Antibody variants against a Fic family protein from Bacillota

The target was a Fic family protein from Bacillota: MRESLSLGACSKNVKESINEIIQQNVESVDAAIRLCLYCMRTQIFNDGNKRAAVIFANLYLISQGGGLIIIPEKEIPEFKRLLVAYCEKQIDEEIIAFMKMKCWKKL

The starting binder was an antibody Fv, numbered sequentially along each chain: VH: EVQLVESGAEVKKPGSSVKVSCKASGYSFSNSYIHWVRQAPGQGLEWMGGIAPIYGTTYYAQKFQGRVTITADESTSTAYMELSSLRSEDTAVYYCARKHILSPSGFGVWGQGTTVTVSS VL: QSALTQPASVSGSLGQSVTISCTGTSSDIYSRYLVSWYQQHPGKAPNLMIYESNRASGVSNRFSGSKSGNTASLTISGLQAEDEADYYCSSYISGGLWVFGGGTKLTVL

Computed backbone of the complex, before any changes:
């Protein structure tokens, strides 16, 4: 049985991290990508966490007029490899650059 | 205020080891990568390695692989860099620096530097 | 040693502009876009000035960063005496590894 985190305490820490990401990133696409990756690494959404993280990041990005983050089907294998490096090896820079280069559609 | 405070200057003999500490205050240690950068007299900055303290994951420049060990203690918010088999060429100022994991800010906070002198 | 090439020195007159280049190799397509710039006065720790194209907090708008291809540039306009310092670029390479350029000494004439 997995030990669950307190939703109250987790929610407070999550809100602070989300606000910090938004405040620390001048470009809306940079903030959106980091929001997406933060949600994926911390698994703050239960089932379908990756899809929920992308939806959440896009709600923010659309609100800023910054376009959309869409992972093209042909790019999914590389995205998953880089996400593993991000989560397990704490290598941020590669997946951030990848998402800006391959996943960002400015509309 | 976010600060990194390093341990004091050291004088070492060739073949010995040095361990420099870097204590963080004013921010979450878990939201940081701690990196080590050295500078020999009159020379440029040289990246040595880094650590993601919450996970213990380390990264080492190839030049220092096998001689450098980087560790962290979350309970004291302190990172350590140990360099072994010291040579005169290791005489330098050793800096710790922080990269924030939630922003693209580069190395935004630096320690004051620790002078290590290796002399025979 | 360094995968980032900077000129050893540059100079400019008070009130003028200078540009410092930082040229990388093309071995890692991700790392070329993640360049930052540091200013270092004698006896002091480096100070972050520019990360990618953004100014660090509290940095004068006289400092700007740009990049084209494998070259990043730091431009300092309206040169002041206090700008006389060493300047380093840094970039991510791969696998969690970083590198610094060799440094550029700026002399204000």
């Amino acid at each position: 049985m997995r030990e669950s985190l307190s939703l109250g305490a987790c929610s407070k820490n999550v809100k602070e991290s989300i606000n910090e990401i938004i405040q620390q990133n001048v470009e809306s696409v940079d903030a959106a990508i980091r929001l997406c990756l933060y949600c994926m690494r911390t698994q703050i959404f239960n089932d379908g966490n990756k899809r929920a993280a992308v939806i959440f990041a896009n709600l923010y990005l659309i609100s800023q007029g910054g376009g959309l983050i869409i992972i093209p089907e042909k790019e999914i294998p590389e995205f998953k490899r880089l996400l593993v490096a991000y989560c397990e090896k704490q290598i941020d820079e590669e997946i951030i650059a990848f998402m800006k280069m391959k996943c960002w559609k400015k509309l | 205020e976010v600060q990194l405070v390093e341990s004091g200057a050291e004088v070492k003999k060739p073949g010995s080891s040095v361990k420099v500490s870097c204590k963080a205050s004013g921010y979450s240690f878990s939201n940081s990568y701690i990196h080590w950068v050295r500078q020999a007299p009159g020379q440029g900055l040289e990246w040595m390695g880094g650590i993601a303290p919450i996970y213990g994951t380390t990264y080492y420049a190839q030049k220092f692989q096998g001689r450098v060990t980087i560790t962290a203690d979350e309970s004291t918010s302190t990172a350590y860099m140990e360099l072994s088999s010291l040579r005169s060429e290791d005489t330098a100022v050793y800096y710790c620096a922080r990269k924030h994991i939630l922003s693209p800010s580069g190395f935004g906070v630096w320690g004051q530097g620790t002078t290590v002198t290796v002399s025979s | 040693q360094s995968a980032l090439t900077q000129p050893a020195s540059v100079s400019g007159s008070l009130g003028q502009s200078v540009t410092i280049s930082c040229t990388g190799t093309s071995s890692d397509i991700y790392s070329r876009y993640l360049v930052s710039w540091y200013q270092q006065h004698p006896g002091k720790a480096p100070n972050l000035m520019i990360y990618e194209s953004n100014r660090a907090s509290g940095v004068s708008n006289r400092f700007s960063g740009s990049k084209s291809g494998n070259t990043a540039s730091l431009t300092i306009s309206g040169l002041q005496a206090e700008d006389e310092a060493d300047y380093y670029c840094s970039s991510y390479i791969s696998g969690g590894l970083w590198v610094f350029g060799g440094g550029t000494k700026l002399t204000v004439l």

All structures and outcomes were computed, and none was backed by experiment.

The first candidate combined H:Y55S and H:T57N (H: and L: mark the binder's heavy and light chains; target residues have no prefix). The tyrosine had rested on Q90, while the threonine touched K89 and hydrogen-bonded to Q90. The modelled interaction got stronger, and both edits entered the running best. The serine hydrogen-bonded to Q90 through backbone and side chain, and the asparagine to the E88 backbone. These bonds probably helped, although neither edit was tested alone.

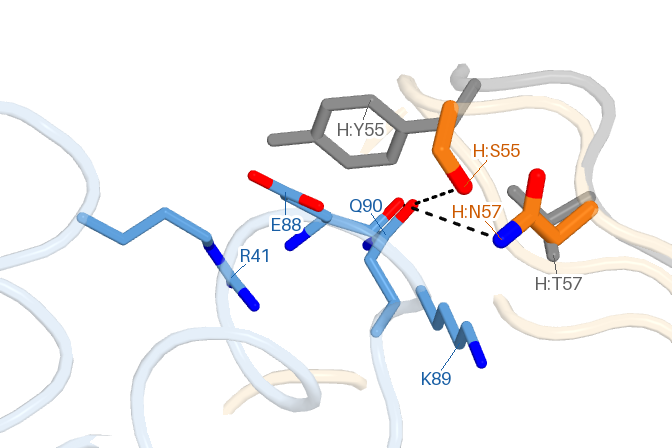
H:Y55S and H:T57N near E88, K89 and Q90, with old side chains gray, new ones orange and target residues blue. Here and below, any dashes link polar atoms that lie close in one sampled model; a bond that most other predictions lack is treated as absent in the text.

H:P53L and L:Y33Q replaced a proline lying against Q90 and a tyrosine covering E93, E94 and A97. Computed binding went down. The leucine found no steady partner and the glutamine only grazed M101, suggesting a loss of useful packing.

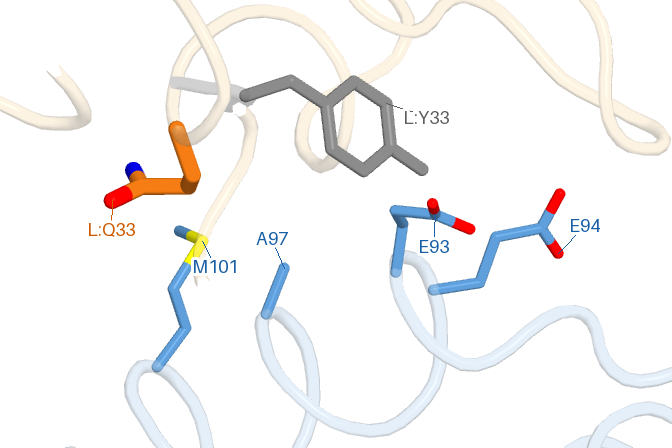
L:Y33Q with E93, E94, A97 and M101.

L:Y33N alone exchanged the same ring over E93, E94 and A97 for a short amide. It scored below the running best. Asparagine scarcely reached M101 and seemed too small to cover this helical surface.

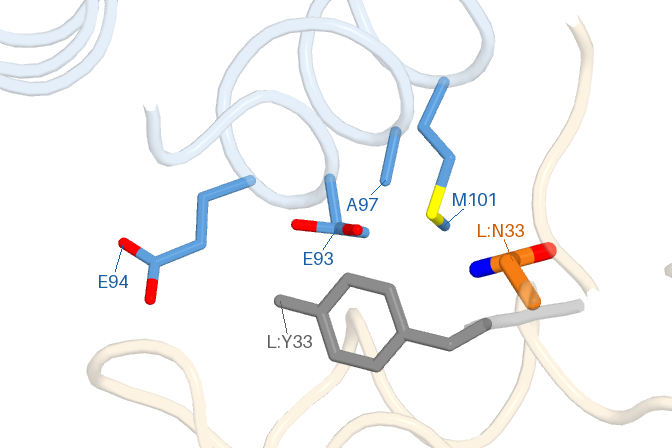
L:Y33N beside E93, E94, A97 and M101.

L:Y33H put a smaller, more polar ring in place of that tyrosine. The edit was predicted to weaken binding. Histidine kept no steady contact, so aromatic character was apparently insufficient without the reach of tyrosine.

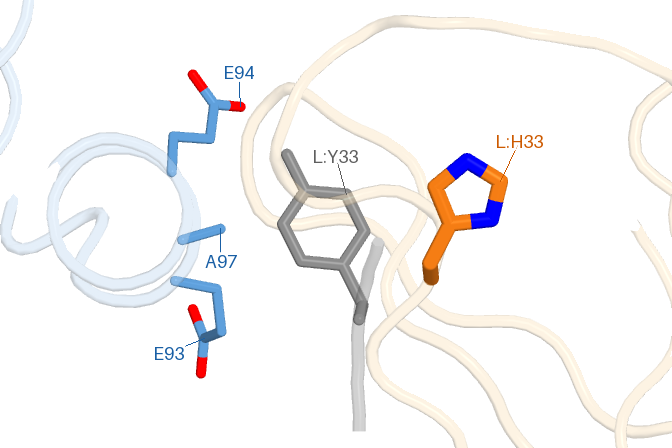
L:Y33H with E93, E94 and A97.

L:Y33G removed the same side chain entirely, while L:S94L replaced a serine that brushed E94. The modelled interaction got weaker. Leucine settled against E94, but this probably could not repay the packing lost with glycine.

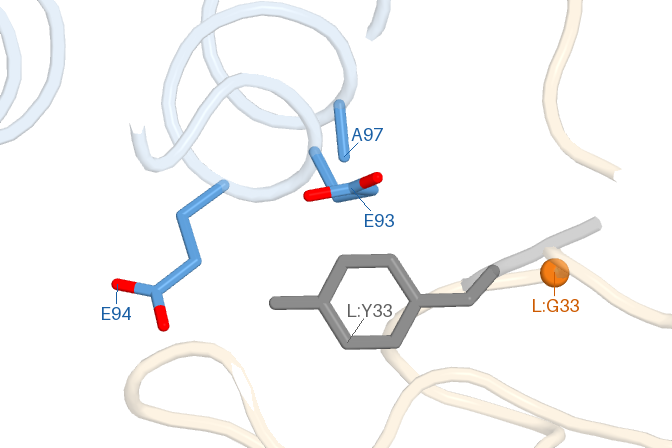
L:Y33G near E93, E94 and A97.

Next door in CDR-L1, L:R32S shortened an arginine that lay against M101. This was predicted to destabilize the complex. Serine had no lasting contact, which suggested that the long arginine side chain had offered the methionine useful surface.

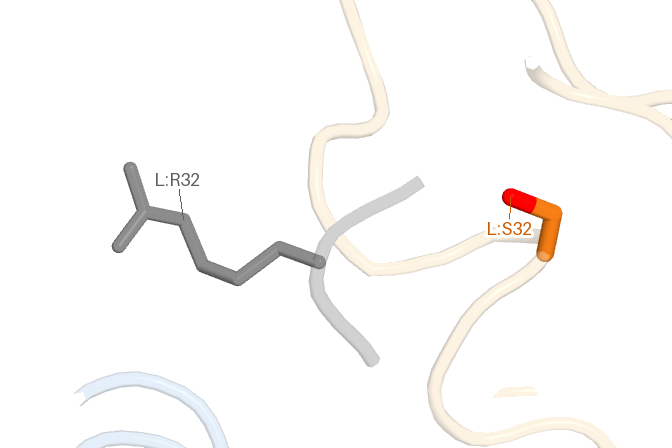
L:R32S, with the old binder laid onto the new pose.

H:S55Y restored tyrosine in place of the serine bonded to Q90, and L:S94R changed the serine at the edge of E94. The candidate scored below the running best. Both new residues only skimmed the target. Losing the Q90 hydrogen bonds was a plausible cause, though the arginine may have contributed.

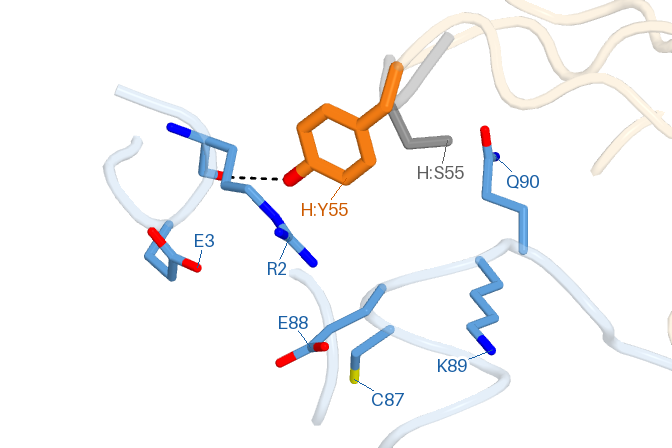
H:S55Y near C87, E88, K89 and Q90.

In CDR-H3, H:S105Y enlarged a serine that had only marginal contact with R34 and E93. Computed binding was essentially unchanged, and the edit was not kept. Tyrosine hydrogen-bonded to D30, but H:L102 traded contacts with S17 and Y38 for others, perhaps offsetting any gain.

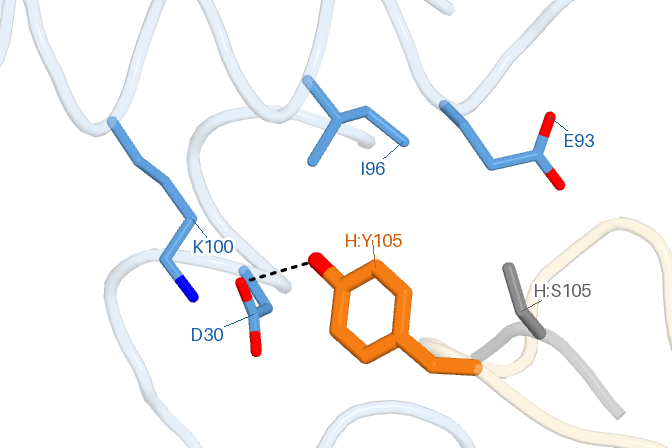
H:S105Y with D30, E93, I96 and K100.

H:Y33R was paired with H:S55Y. The CDR-H1 tyrosine had packed against and hydrogen-bonded to both Q90 and D92, and the serine had bonded to Q90. The pair scored about level with the running best, which was retained. Arginine bonded to Q90 but sat near the like-charged R41, while the new tyrosine leaned on Q90. Opposing effects may have cancelled.

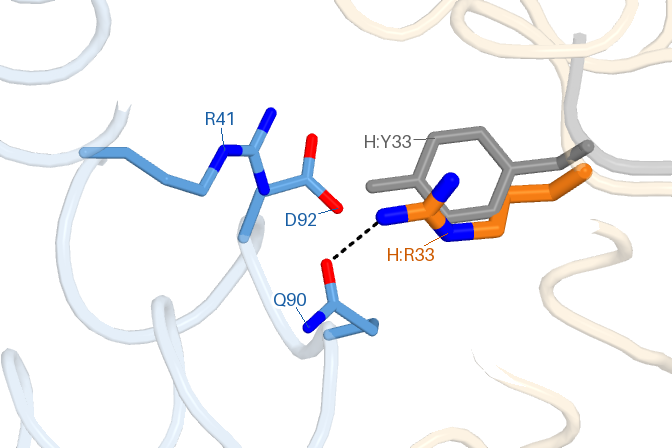
H:Y33R among R41, Q90 and D92.

H:I54H and L:Y92N replaced an isoleucine touching Q90 and a tyrosine that lay across E93 and E94, hydrogen-bonding to the latter. Computed binding went down sharply. The binder could not be placed with confidence, so no contacts were available to explain the result.

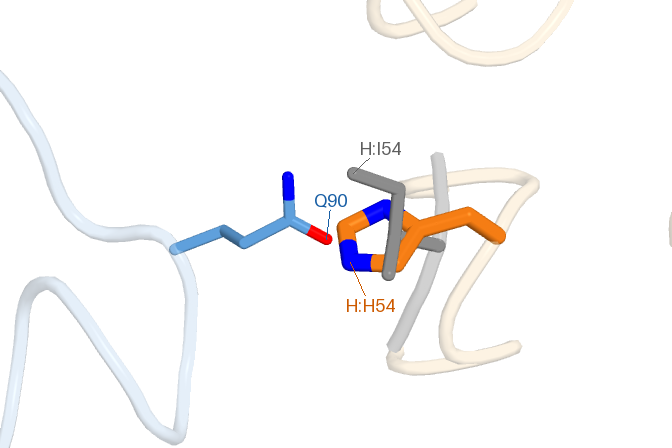
H:I54H near Q90, with the variant laid onto the earlier design's pose.

L:Y92N was then made alone, again removing the ring from E93 and E94. It was predicted to weaken binding. Asparagine still touched E93 but lost both the packing and the hydrogen bond to E94, the likely cost. The milder decline implied that H:I54H had added to the preceding one.

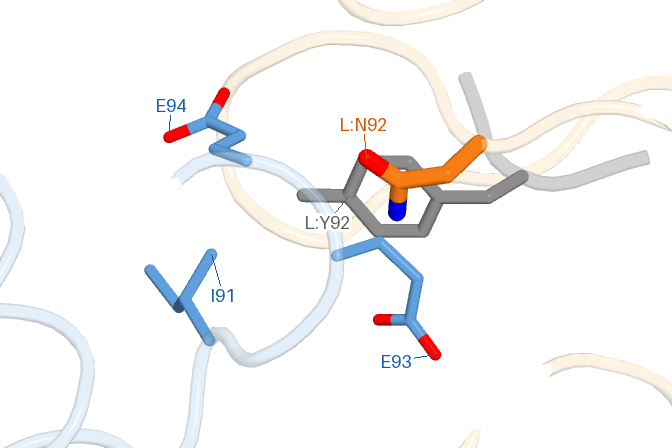
L:Y92N with I91, E93 and E94.

H:N57R and H:P104W altered the asparagine bonded to the E88 backbone and a proline resting on Q24 and N25. The modelled interaction got much weaker. Arginine lay against K89 without the backbone bond, and tryptophan kept only Q24. The lost bond, or the loss of proline's restraint on CDR-H3, could have been responsible.

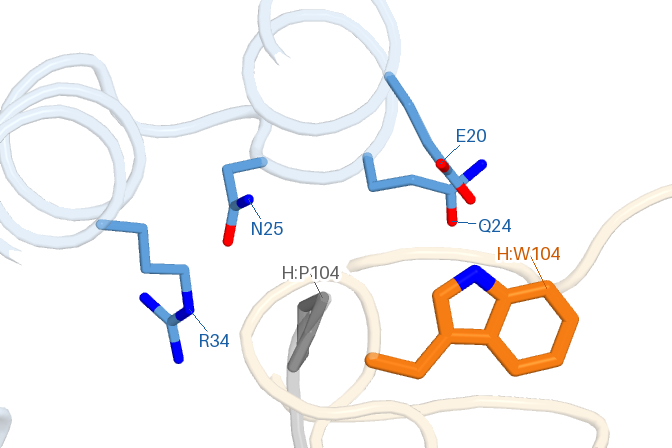
H:P104W near E20, Q24, N25 and R34.

H:S105F placed phenylalanine where serine had lightly touched R34 and E93. This candidate scored below the running best. The ring packed against E93 and I96 but lacked the hydroxyl with which tyrosine had reached D30. Purely nonpolar bulk may have suited these acidic surroundings poorly.

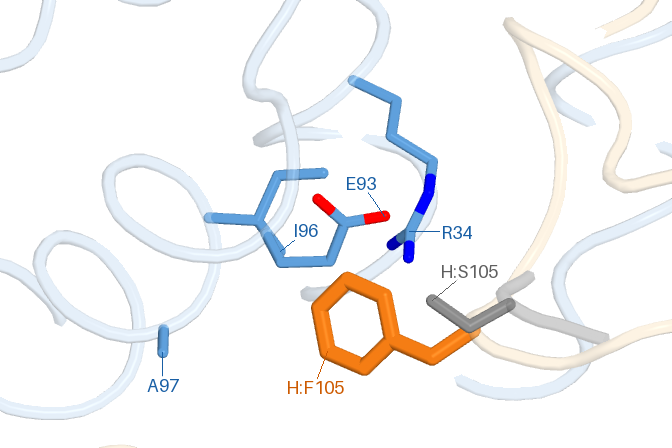
H:S105F with R34, E93, I96 and A97.

H:S55W and H:L102F brought aromatic rings to the serine at Q90 and to a leucine contacting S17, I21 and Y38. Together they were predicted to destabilize the complex severely. Tryptophan touched R41 and bonded to Q90, and phenylalanine kept the leucine's partners, so the contacts did not readily explain so large a drop.

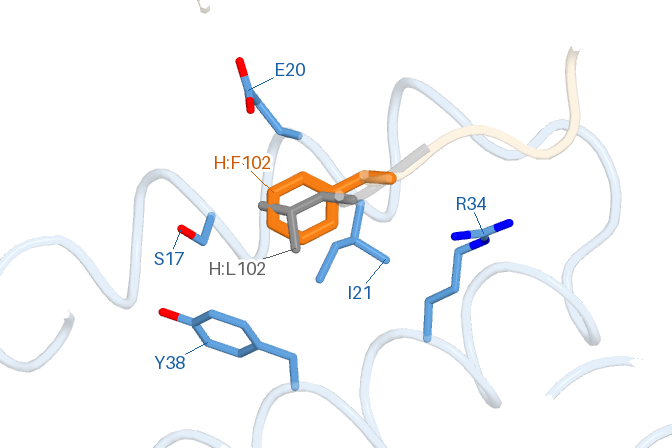
H:L102F beside S17, I21 and Y38.

H:Y33K substituted lysine for the tyrosine that engaged Q90 and D92. The edit was predicted to strengthen binding and joined the running best. Lysine preserved the hydrogen bond to the Q90 backbone and formed salt bridges with D92 and E93. Well-placed charge was the likely reason, since arginine here, in its paired candidate, had made neither bridge.

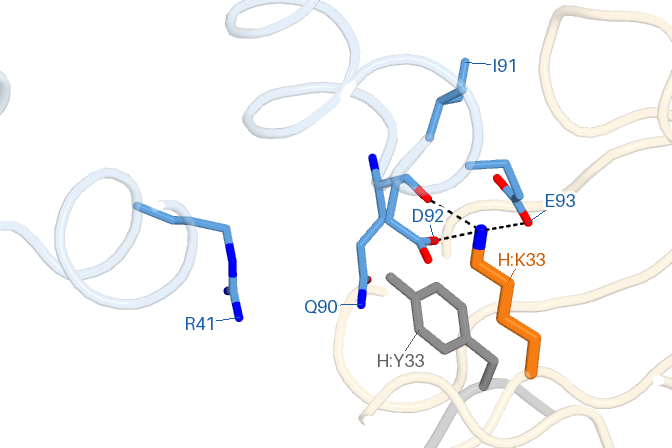
H:Y33K with Q90, D92 and E93.

On this new background, H:P104A and L:G96L replaced the proline, now against D30 and R34, and a glycine that just reached I91 and E94. Computed binding went down. Leucine gained contact with I91, but alanine made only glancing contacts. Lost proline packing or altered loop shape may have outweighed that gain.

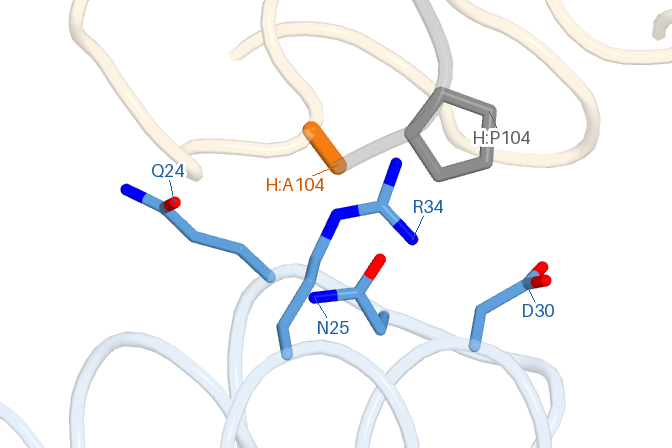
H:P104A near Q24, N25, D30 and R34.

H:L102Q and L:G95V came next. The leucine had packed against E20 and Q24, with backbone bonds to N25 and R34, and the glycine backbone had bonded to E94. The candidate scored far below the running best. Valine kept the E94 bond, whereas glutamine touched only I21 and its neighbours lost contacts. This pointed to a loosened CDR-H3, without excluding a cost from valine.

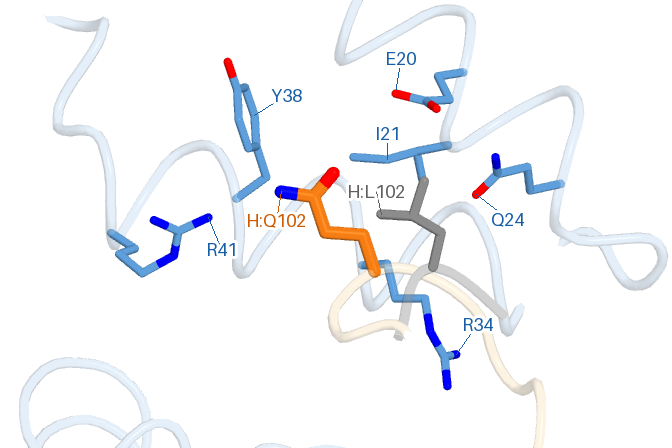
H:L102Q with E20, I21, Q24 and R34.

H:P104E and L:G96Y again changed the proline on D30 and R34 and the glycine bordering I91 and E94. The modelled interaction got weaker. The binder shifted, with tyrosine against I91 and glutamate hardly meeting Q24. Loss of the proline was again a plausible cause, although it was never isolated.

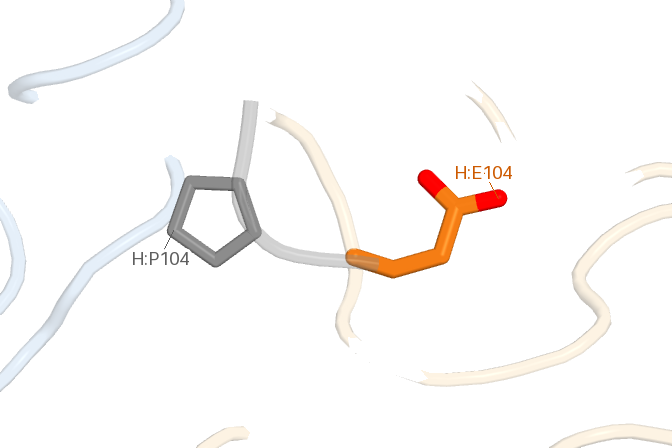
H:P104E, with the old binder laid onto the new pose.

The best design overall carried H:Y33K, H:Y55S and H:T57N, and it scored far above the start, with a confidently predicted interface: VH: EVQLVESGAEVKKPGSSVKVSCKASGYSFSNSKIHWVRQAPGQGLEWMGGIAPISGNTYYAQKFQGRVTITADESTSTAYMELSSLRSEDTAVYYCARKHILSPSGFGVWGQGTTVTVSS VL: QSALTQPASVSGSLGQSVTISCTGTSSDIYSRYLVSWYQQHPGKAPNLMIYESNRASGVSNRFSGSKSGNTASLTISGLQAEDEADYYCSSYISGGLWVFGGGTKLTVL

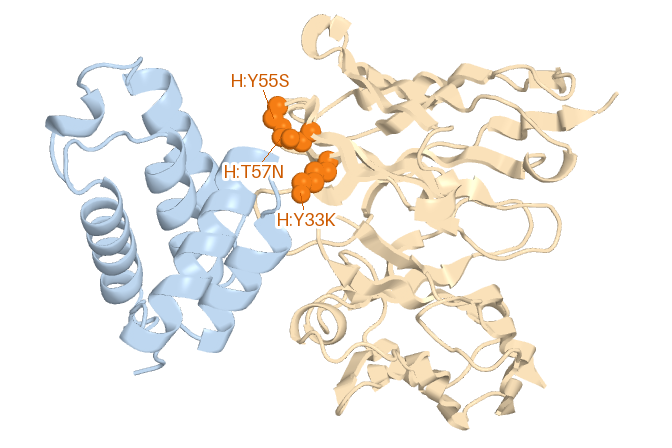
The final complex, with the target pale blue, the binder pale orange and side chains that differ from the start as orange spheres.

The predictions favored a binder that met the acidic D92 and E93 with lysine at H:33, and the E88 to Q90 stretch with small polar residues, serine at H:55 together with asparagine at H:57. Along the helix from E93 to M101 they favored tyrosines at L:33 and L:92, the latter hydrogen-bonding to E94, and arginine over serine at L:32. Against the surface from E20 to R34, the preferred designs kept leucine at H:102 and proline at H:104, although that evidence came only from paired edits. The changes to avoid were shrinking those light-chain tyrosines, placing phenylalanine at H:105 and, less certainly, adding bulk to CDR-H2. Extra contact from a larger side chain was not in itself enough to raise predicted binding.